Student: The target is a bacterial toxin with this sequence: MNSRKLKSFLLTKDADSDLDEIFDYTEGEYGFNQAVKYLSDLDNLFEQLVQNPNLGRERNEIKKGIYSIIENEHIVFYEIHENHILIARVLHGRRDIPKFIK

The starting binder is this nanobody: EVQLVESGGGLVQPGGSLRLSCAASGFVILIKAMSWVRQAPGKGLEWVATIRGIKGTTDYVDSVKGRFTISRDNAKKSLYLQMNSLRAEDTAVYYCAKILQPFEEIDSRGQGTLVTVSS

In silico complex, binder last:
Amino acid sequence: MNSRKLKSFLLTKDADSDLDEIFDYTEGEYGFNQAVKYLSDLDNLFEQLVQNPNLGRERNEIKKGIYSIIENEHIVFYEIHENHILIARVLHGRRDIPKFIK
Amino acid sequence: EVQLVESGGGLVQPGGSLRLSCAASGFVILIKAMSWVRQAPGKGLEWVATIRGIKGTTDYVDSVKGRFTISRDNAKKSLYLQMNSLRAEDTAVYYCAKILQPFEEIDSRGQGTLVTVSS
Repeated sequence: MNSRKLKSFLLTKDADSDLDEIFDYTEGEYGFNQAVKYLSDLDNLFEQLVQNPNLGRERNEIKKGIYSIIENEHIVFYEIHENHILIARVLHGRRDIPKFIK
Repeated sequence: EVQLVESGGGLVQPGGSLRLSCAASGFVILIKAMSWVRQAPGKGLEWVATIRGIKGTTDYVDSVKGRFTISRDNAKKSLYLQMNSLRAEDTAVYYCAKILQPFEEIDSRGQGTLVTVSS
């Protein structure tokens, strides 16, 4: 029996692209090893959210059902679904957040 | 643009082994979901294996568990499928694929590499 498709995190297409941009920028500025470390830190955070979805703050003023949590200079936006955490966006903290989520 | 290029297919006898490779470019494979899927002659696509996340968590279709191993090398931007104890029913064109939401949605795949298991 599939035990309700074990809890995991998944990326939207936008979040997937956000991670590519973060990697490319970090690699260009600080080198390959630092870019790997930064994405590894994000991945560890995503796994923590799978285990404890309430770590972030509910941000219903931005979008109903969306949560946020800060990692270094980025804000991770996510949704809690029955079988997974959906990573919606990973945005630099100085961006106009409502524009990028709507 | 995303590009995926598979290689390593060929003719092998039952019980033999092959190692498939997939060279990826145009995106970062680190932490993302990458899969091998296959298509036997005259049939639809079948999911074979997936690897995801920094820890490299893997999952396999039951028919290949214990015989196939998916792996990746993030520095070389490459995905691999080690296939052991091959059987005639493993004959197929094998594709590597980038997977997005929902789980089974294939975002990109390569042109494939043919594996033929035959005496």

Tutor: All structures and binding effects here are computed, not measured.

Student: Numbering straight along each chain, the first candidate changes the binder's isoleucine 54 to methionine, proline 102 to glycine and phenylalanine 103 to tyrosine. What happens?

Tutor: Computed binding goes up, making this the parent for further mutations. The binder shifts, and Met54 in CDR2 trades the target's Asp43 for Val36 and Leu39, suitably nonpolar partners. In CDR3, residue 103 moves from the target's Lys5 to Leu10, which Gly102 also grazes. Better hydrophobic packing may explain the gain, but no single mutation can claim it.

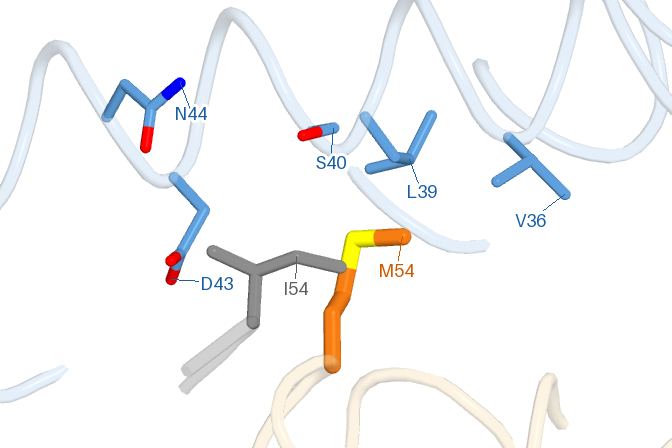
Isoleucine 54 to methionine, old side chain gray and new orange, with target residues including Val36, Leu39 and Asp43 in blue. Dashes in these pictures mark polar contacts in a single prediction; some don't hold up in repeat predictions, and the text doesn't count them.

Student: What about methionine 54 to valine with leucine 100 to tyrosine?

Tutor: That pair is predicted to bind worse. The shorter Val54 leaves the target's Val36 and Leu39 for Asp43. Tyr100 keeps the target's Lys13 but loses Asp16, and the binder's Asp107 loses its salt bridge to that lysine. Both packing and charge pairing seem to suffer.

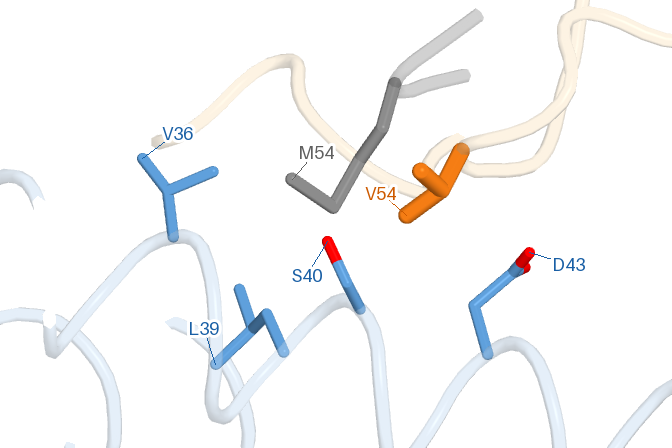
Methionine 54 to valine, beside target Val36, Leu39, Ser40 and Asp43.

Student: And valine 28 to leucine, with tyrosine 103 to phenylalanine?

Tutor: It comes out behind in the prediction. In CDR1, Leu28 reaches the target's Leu39 but gives up valine's backbone hydrogen bond to Asp20. Phe103, lacking the hydroxyl, no longer rests on the target's Leu10. Either loss could matter.

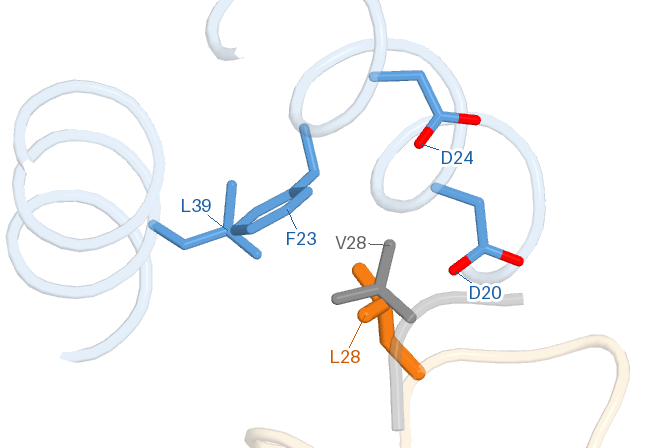
Valine 28 to leucine, near target Asp20, Phe23 and Leu39.

Student: What does phenylalanine 27 to tyrosine do alone?

Tutor: The predicted effect is negative. Phe27 only brushes the target's Asp20, whereas tyrosine hydrogen-bonds to Asp16. However, the binder repositions, taking Met54 off the target's Val36 and Gln101 off its Phe9. The new bond apparently fails to repay that lost packing.

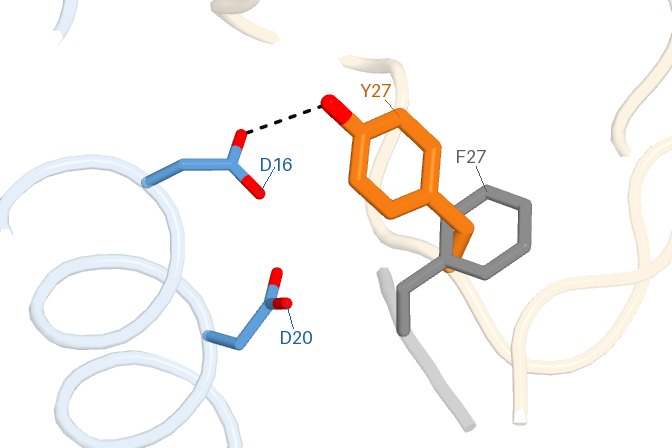
Phenylalanine 27 to tyrosine, with target Asp16 and Asp20.

Student: Suppose we combine phenylalanine 27 to histidine, isoleucine 31 to phenylalanine and glutamine 101 to threonine.

Tutor: Computed binding goes down. His27 meets the target's Phe23, and Phe31 keeps isoleucine's target partners, Leu19 and Leu39. The clearer loss is in CDR3: Gln101 lies against Phe9 and Leu11 on a target strand, pairing backbones with Leu11, while threonine merely skims that strand.

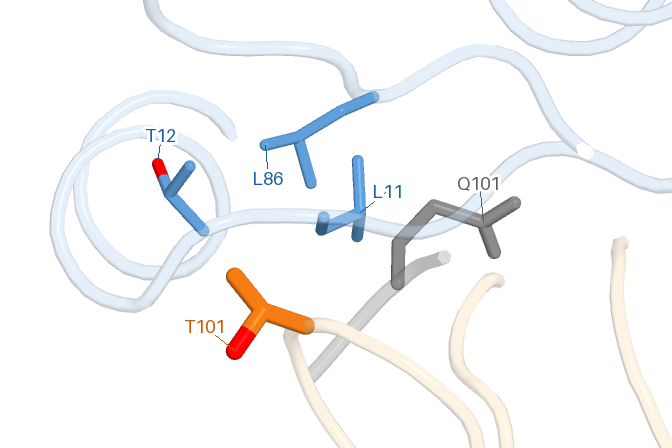
Glutamine 101 to threonine near target Leu11, Thr12 and Leu86, with the old binder overlaid on the new pose.

Student: How about glutamine 101 to phenylalanine and tyrosine 103 to tryptophan?

Tutor: This candidate is predicted to bind worse. Phe101 sits on the target's Leu10 without the backbone bond to Leu11, and Trp103 moves to the target's Lys13. Together, the larger rings may keep the loop from aligning with the strand.

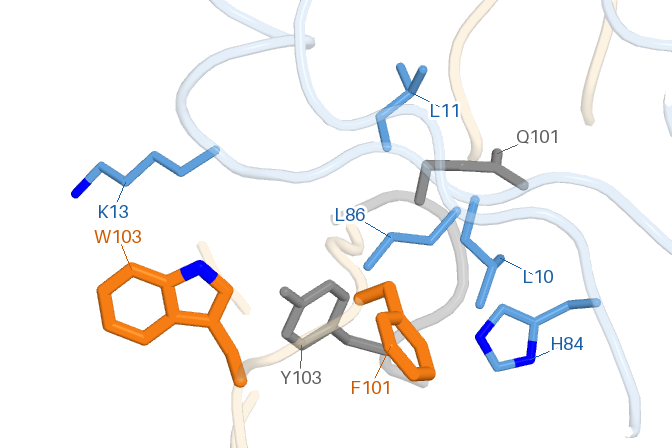
Glutamine 101 to phenylalanine and tyrosine 103 to tryptophan near target Leu10, Leu11 and Lys13, with the old binder overlaid on the new pose.

Student: And just leucine 30 to isoleucine?

Tutor: Computed binding is essentially unchanged, so the parent stays. Ile30 keeps the target's Phe23 and adds Val36. This nonpolar patch seems to accept either isomer.

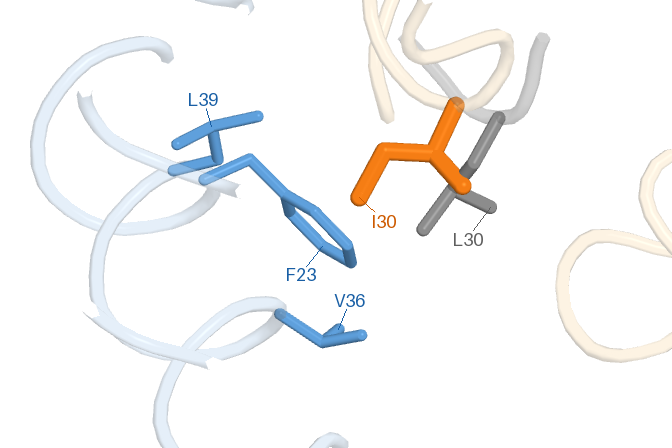
Leucine 30 to isoleucine, beside target Phe23, Val36 and Leu39.

Student: What follows from glycine 26 to alanine, phenylalanine 27 to isoleucine and leucine 100 to valine?

Tutor: Computed binding goes down sharply, and no reliable arrangement of the complex emerges. In the parent, residues 26 and 27 hardly engage the target, while Leu100 lies against its Lys13 and Asp16. Altered loop shape or valine's shorter reach could be responsible, but there are no new contacts to check.

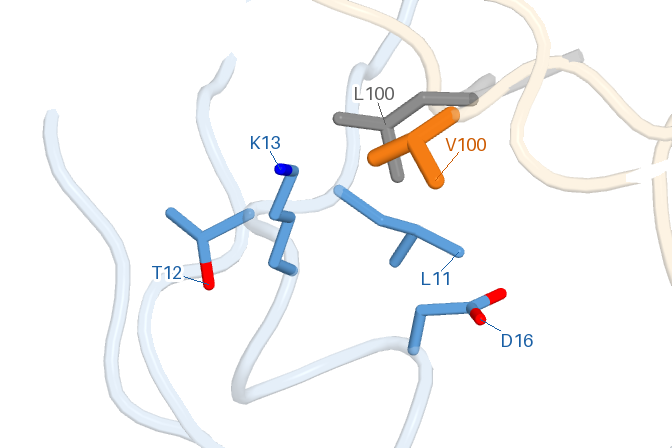
Leucine 100 to valine, with target Leu11, Thr12, Lys13 and Asp16.

Student: Next is valine 28 to isoleucine, isoleucine 31 to aspartate and tyrosine 103 to isoleucine.

Tutor: It falls behind in the prediction, with its placement uncertain. All three original residues touch nonpolar target side chains. Asp31 is a plausible culprit, since it would put a charge against the target's Leu19 and Leu39, but its effect is not isolated.

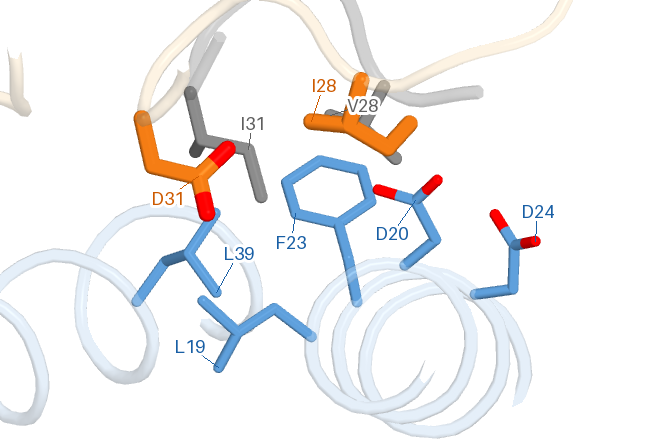
Valine 28 to isoleucine and isoleucine 31 to aspartate, near target Leu19, Asp20, Phe23 and Leu39.

Student: What of glycine 26 to leucine, isoleucine 31 to leucine and aspartate 107 to serine?

Tutor: The predicted effect is strongly negative. Without a dependable bound structure, we can only reason from the parent. Serine cannot reproduce Asp107's salt bridge to the target's Lys13, Leu31 reshapes a packed side chain, and Leu26 may restrict a flexible backbone.

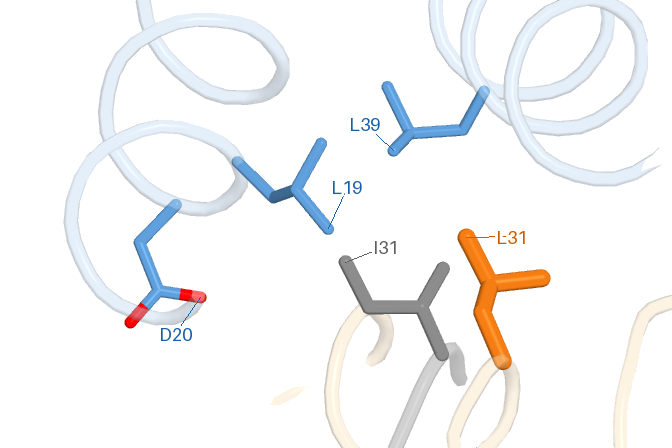
Isoleucine 31 to leucine, beside target Leu19, Asp20 and Leu39.

Student: How does threonine 58 to isoleucine fare?

Tutor: It comes out ahead in the prediction and becomes the parent. This CDR2 position makes no persistent target contact with either side chain, so the contacts do not explain the gain.

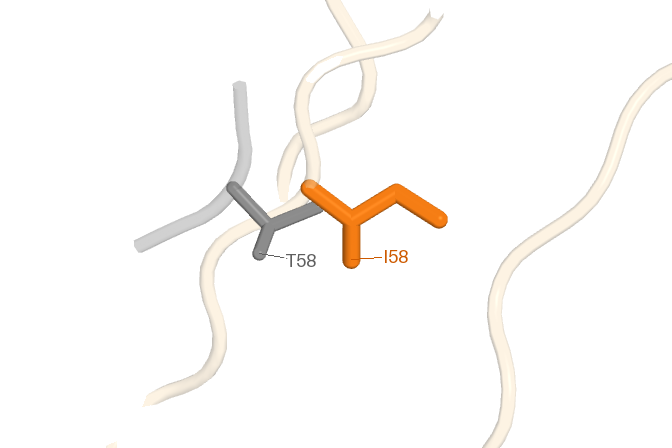
Threonine 58 to isoleucine, with no target residue close enough to draw.

Student: Now take phenylalanine 27 to histidine with glutamine 101 to tyrosine.

Tutor: That is predicted to bind much worse. His27 gains a hydrogen bond to the target's Asp24, and Tyr101 retains the backbone bond to its Leu11. Yet the tyrosine leans on the target's Leu86 instead of Phe9 and Leu11, and the binder's Val28 loses its bond to target Asp20. The new contacts seem poor substitutes.

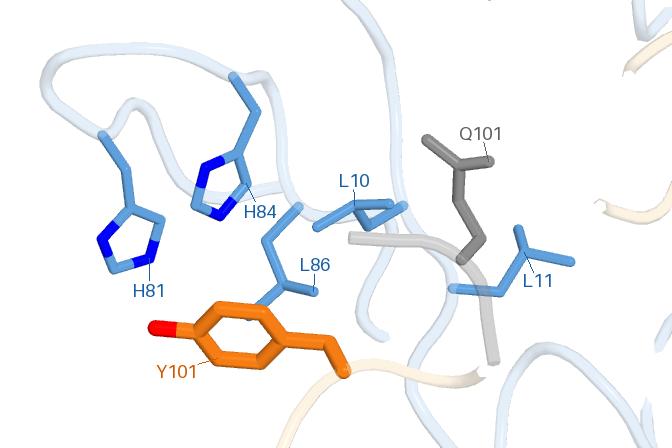
Glutamine 101 to tyrosine near target Leu10, Leu11 and Leu86, with the old binder overlaid on the new pose.

Student: And leucine 30 to phenylalanine with glycine 102 to tyrosine?

Tutor: Computed binding goes down. Phe30 exchanges the target's Phe32 for Val36 and Leu39, and Tyr102 settles against its Leu10 and Leu86. Meanwhile, Met54 loses target Val36 and Gln101 loses target Phe9, suggesting that the added rings displace their neighbours.

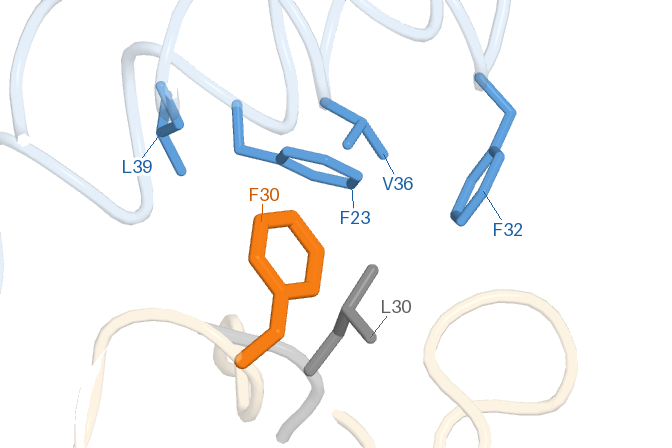
Leucine 30 to phenylalanine, among target Phe23, Phe32, Val36 and Leu39.

Student: What about methionine 54 to histidine, glutamine 101 to tryptophan and tyrosine 103 to isoleucine?

Tutor: Their predicted effect is negative. The more polar His54 hydrogen-bonds to the target's Asp43 but abandons Val36 and Leu39. Trp101 loses the backbone pairing with target Leu11, and Ile103 scarcely reaches target Leu10. The modelled hold on both helix and strand appears looser.

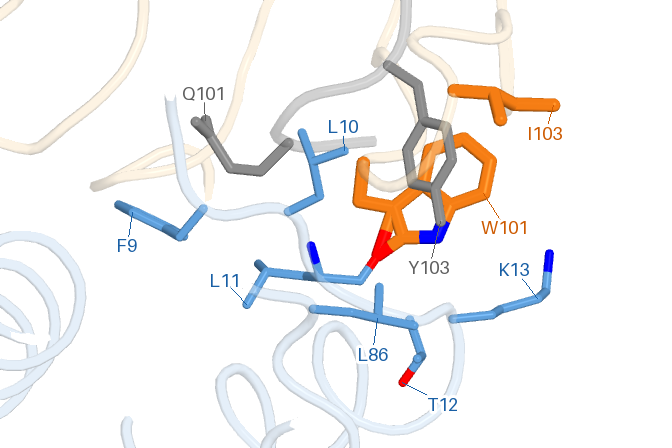
Glutamine 101 to tryptophan and tyrosine 103 to isoleucine, near target Phe9, Leu10 and Leu11.

Student: Consider isoleucine 31 to histidine, leucine 100 to tyrosine and glutamine 101 to tyrosine.

Tutor: The prediction puts it behind the parent. His31 hydrogen-bonds to the target's Asp16 and Asp20, but the binder's Lys32 and Val28 lose hydrogen bonds to those same residues. Tyr100 keeps only target Lys13, and Tyr101 lacks the backbone bond to target Leu11. Again, new bonds seem to come at the expense of existing ones.

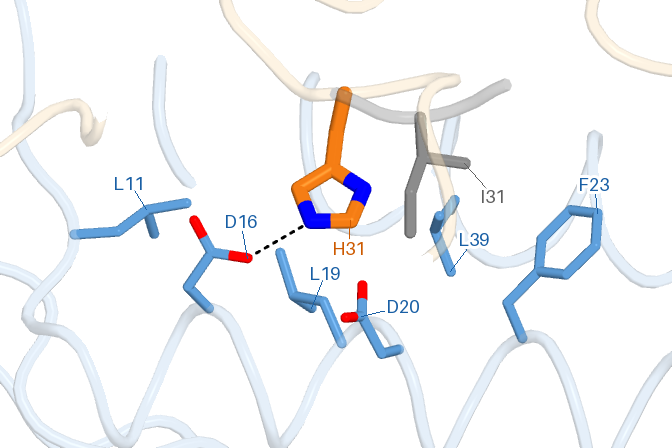
Isoleucine 31 to histidine, beside target Asp16, Leu19, Asp20 and Leu39.

Student: What happens with valine 28 to leucine and leucine 30 to arginine?

Tutor: Computed binding goes down steeply, leaving no trustworthy pose. Arginine would bring a charge where Leu30 meets the target's Phe23 and Phe32, and Leu28 earlier lacked the bond to target Asp20. Both may contribute.

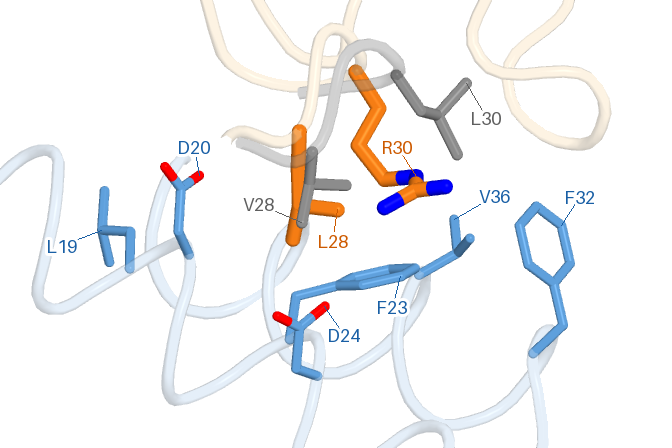
Valine 28 to leucine and leucine 30 to arginine, near target Asp20, Phe23 and Phe32.

Student: And lysine 32 to arginine with lysine 98 to aspartate?

Tutor: This comes out far behind in the prediction and cannot be placed with confidence. In the parent, both lysines form salt bridges with the target's Asp16, and Lys32 also pairs with its Asp20. Arginine preserves the charge in a different shape, whereas Asp98 reverses it and probably repels this acidic patch.

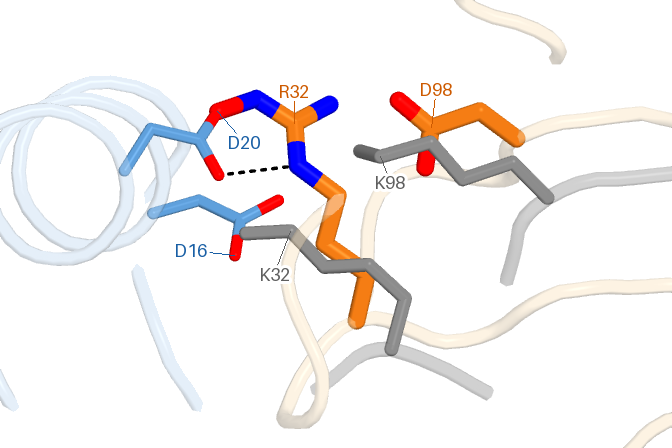
Lysine 32 to arginine and lysine 98 to aspartate, with target Asp16 and Asp20.

Student: How about leucine 30 to isoleucine with methionine 54 to isoleucine?

Tutor: The pair is predicted to bind better and is kept. The partners stay the same: target Phe23 and Phe32 for Ile30, and target Val36, Leu39 and Ser40 for Ile54. Contacts alone therefore do not explain it, though less flexible side chains might fit more easily. Ile54 lay against target Asp43 in the starting design, so its role seems to depend on the surrounding sequence.

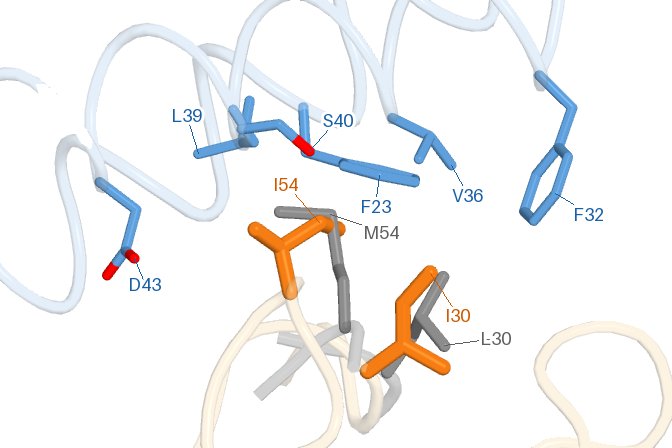
Methionine 54 to isoleucine and leucine 30 to isoleucine, near target Phe23, Phe32, Val36, Leu39 and Ser40.

Student: Which candidate is best overall?

Tutor: That last one: EVQLVESGGGLVQPGGSLRLSCAASGFVIIIKAMSWVRQAPGKGLEWVATIRGIKGTIDYVDSVKGRFTISRDNAKKSLYLQMNSLRAEDTAVYYCAKILQGYEEIDSRGQGTLVTVSS

Relative to the start, it carries leucine 30 to isoleucine, threonine 58 to isoleucine, proline 102 to glycine and phenylalanine 103 to tyrosine. It is predicted to bind far better, with moderate confidence in the modelled interface.

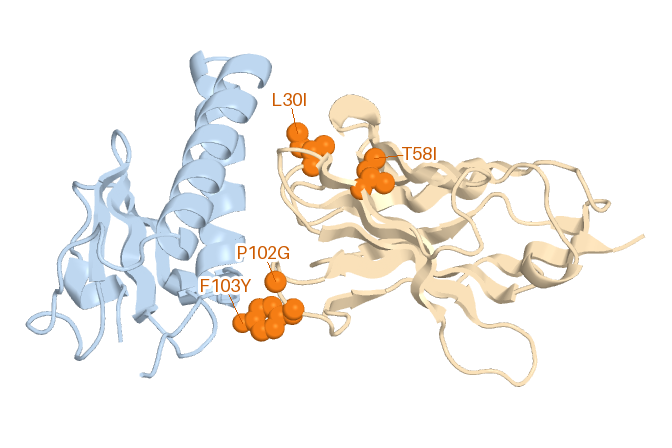
The final complex, target pale blue and binder pale orange, with side chains that differ from the start as orange spheres.

Student: So what does this target want from a binder?

Tutor: The predictions favor compact aliphatic side chains against its helices: the binder's Val28, Ile30, Ile31 and Ile54 cover the target's Leu19, Phe23, Phe32, Val36 and Leu39. They also favor complementary charges, with the binder's Lys32 and Lys98 at the target's Asp16 and Asp20 patch, Lys55 facing target Asp43, and Asp107 facing target Lys13.

In CDR3, they favor leucine at 100, glutamine at 101 pairing backbones with target Leu11, glycine at 102, and tyrosine at 103 against target Leu10. The binder's Ile58 helps computed binding for reasons the contacts do not reveal.

They disfavor charges on the nonpolar patch, broken salt bridges and aromatic rings at binder positions 100 to 102, although that evidence comes from combined mutations. Above all, they caution against adding a hydrogen bond or a bulky ring at the cost of existing packing and backbone bonds.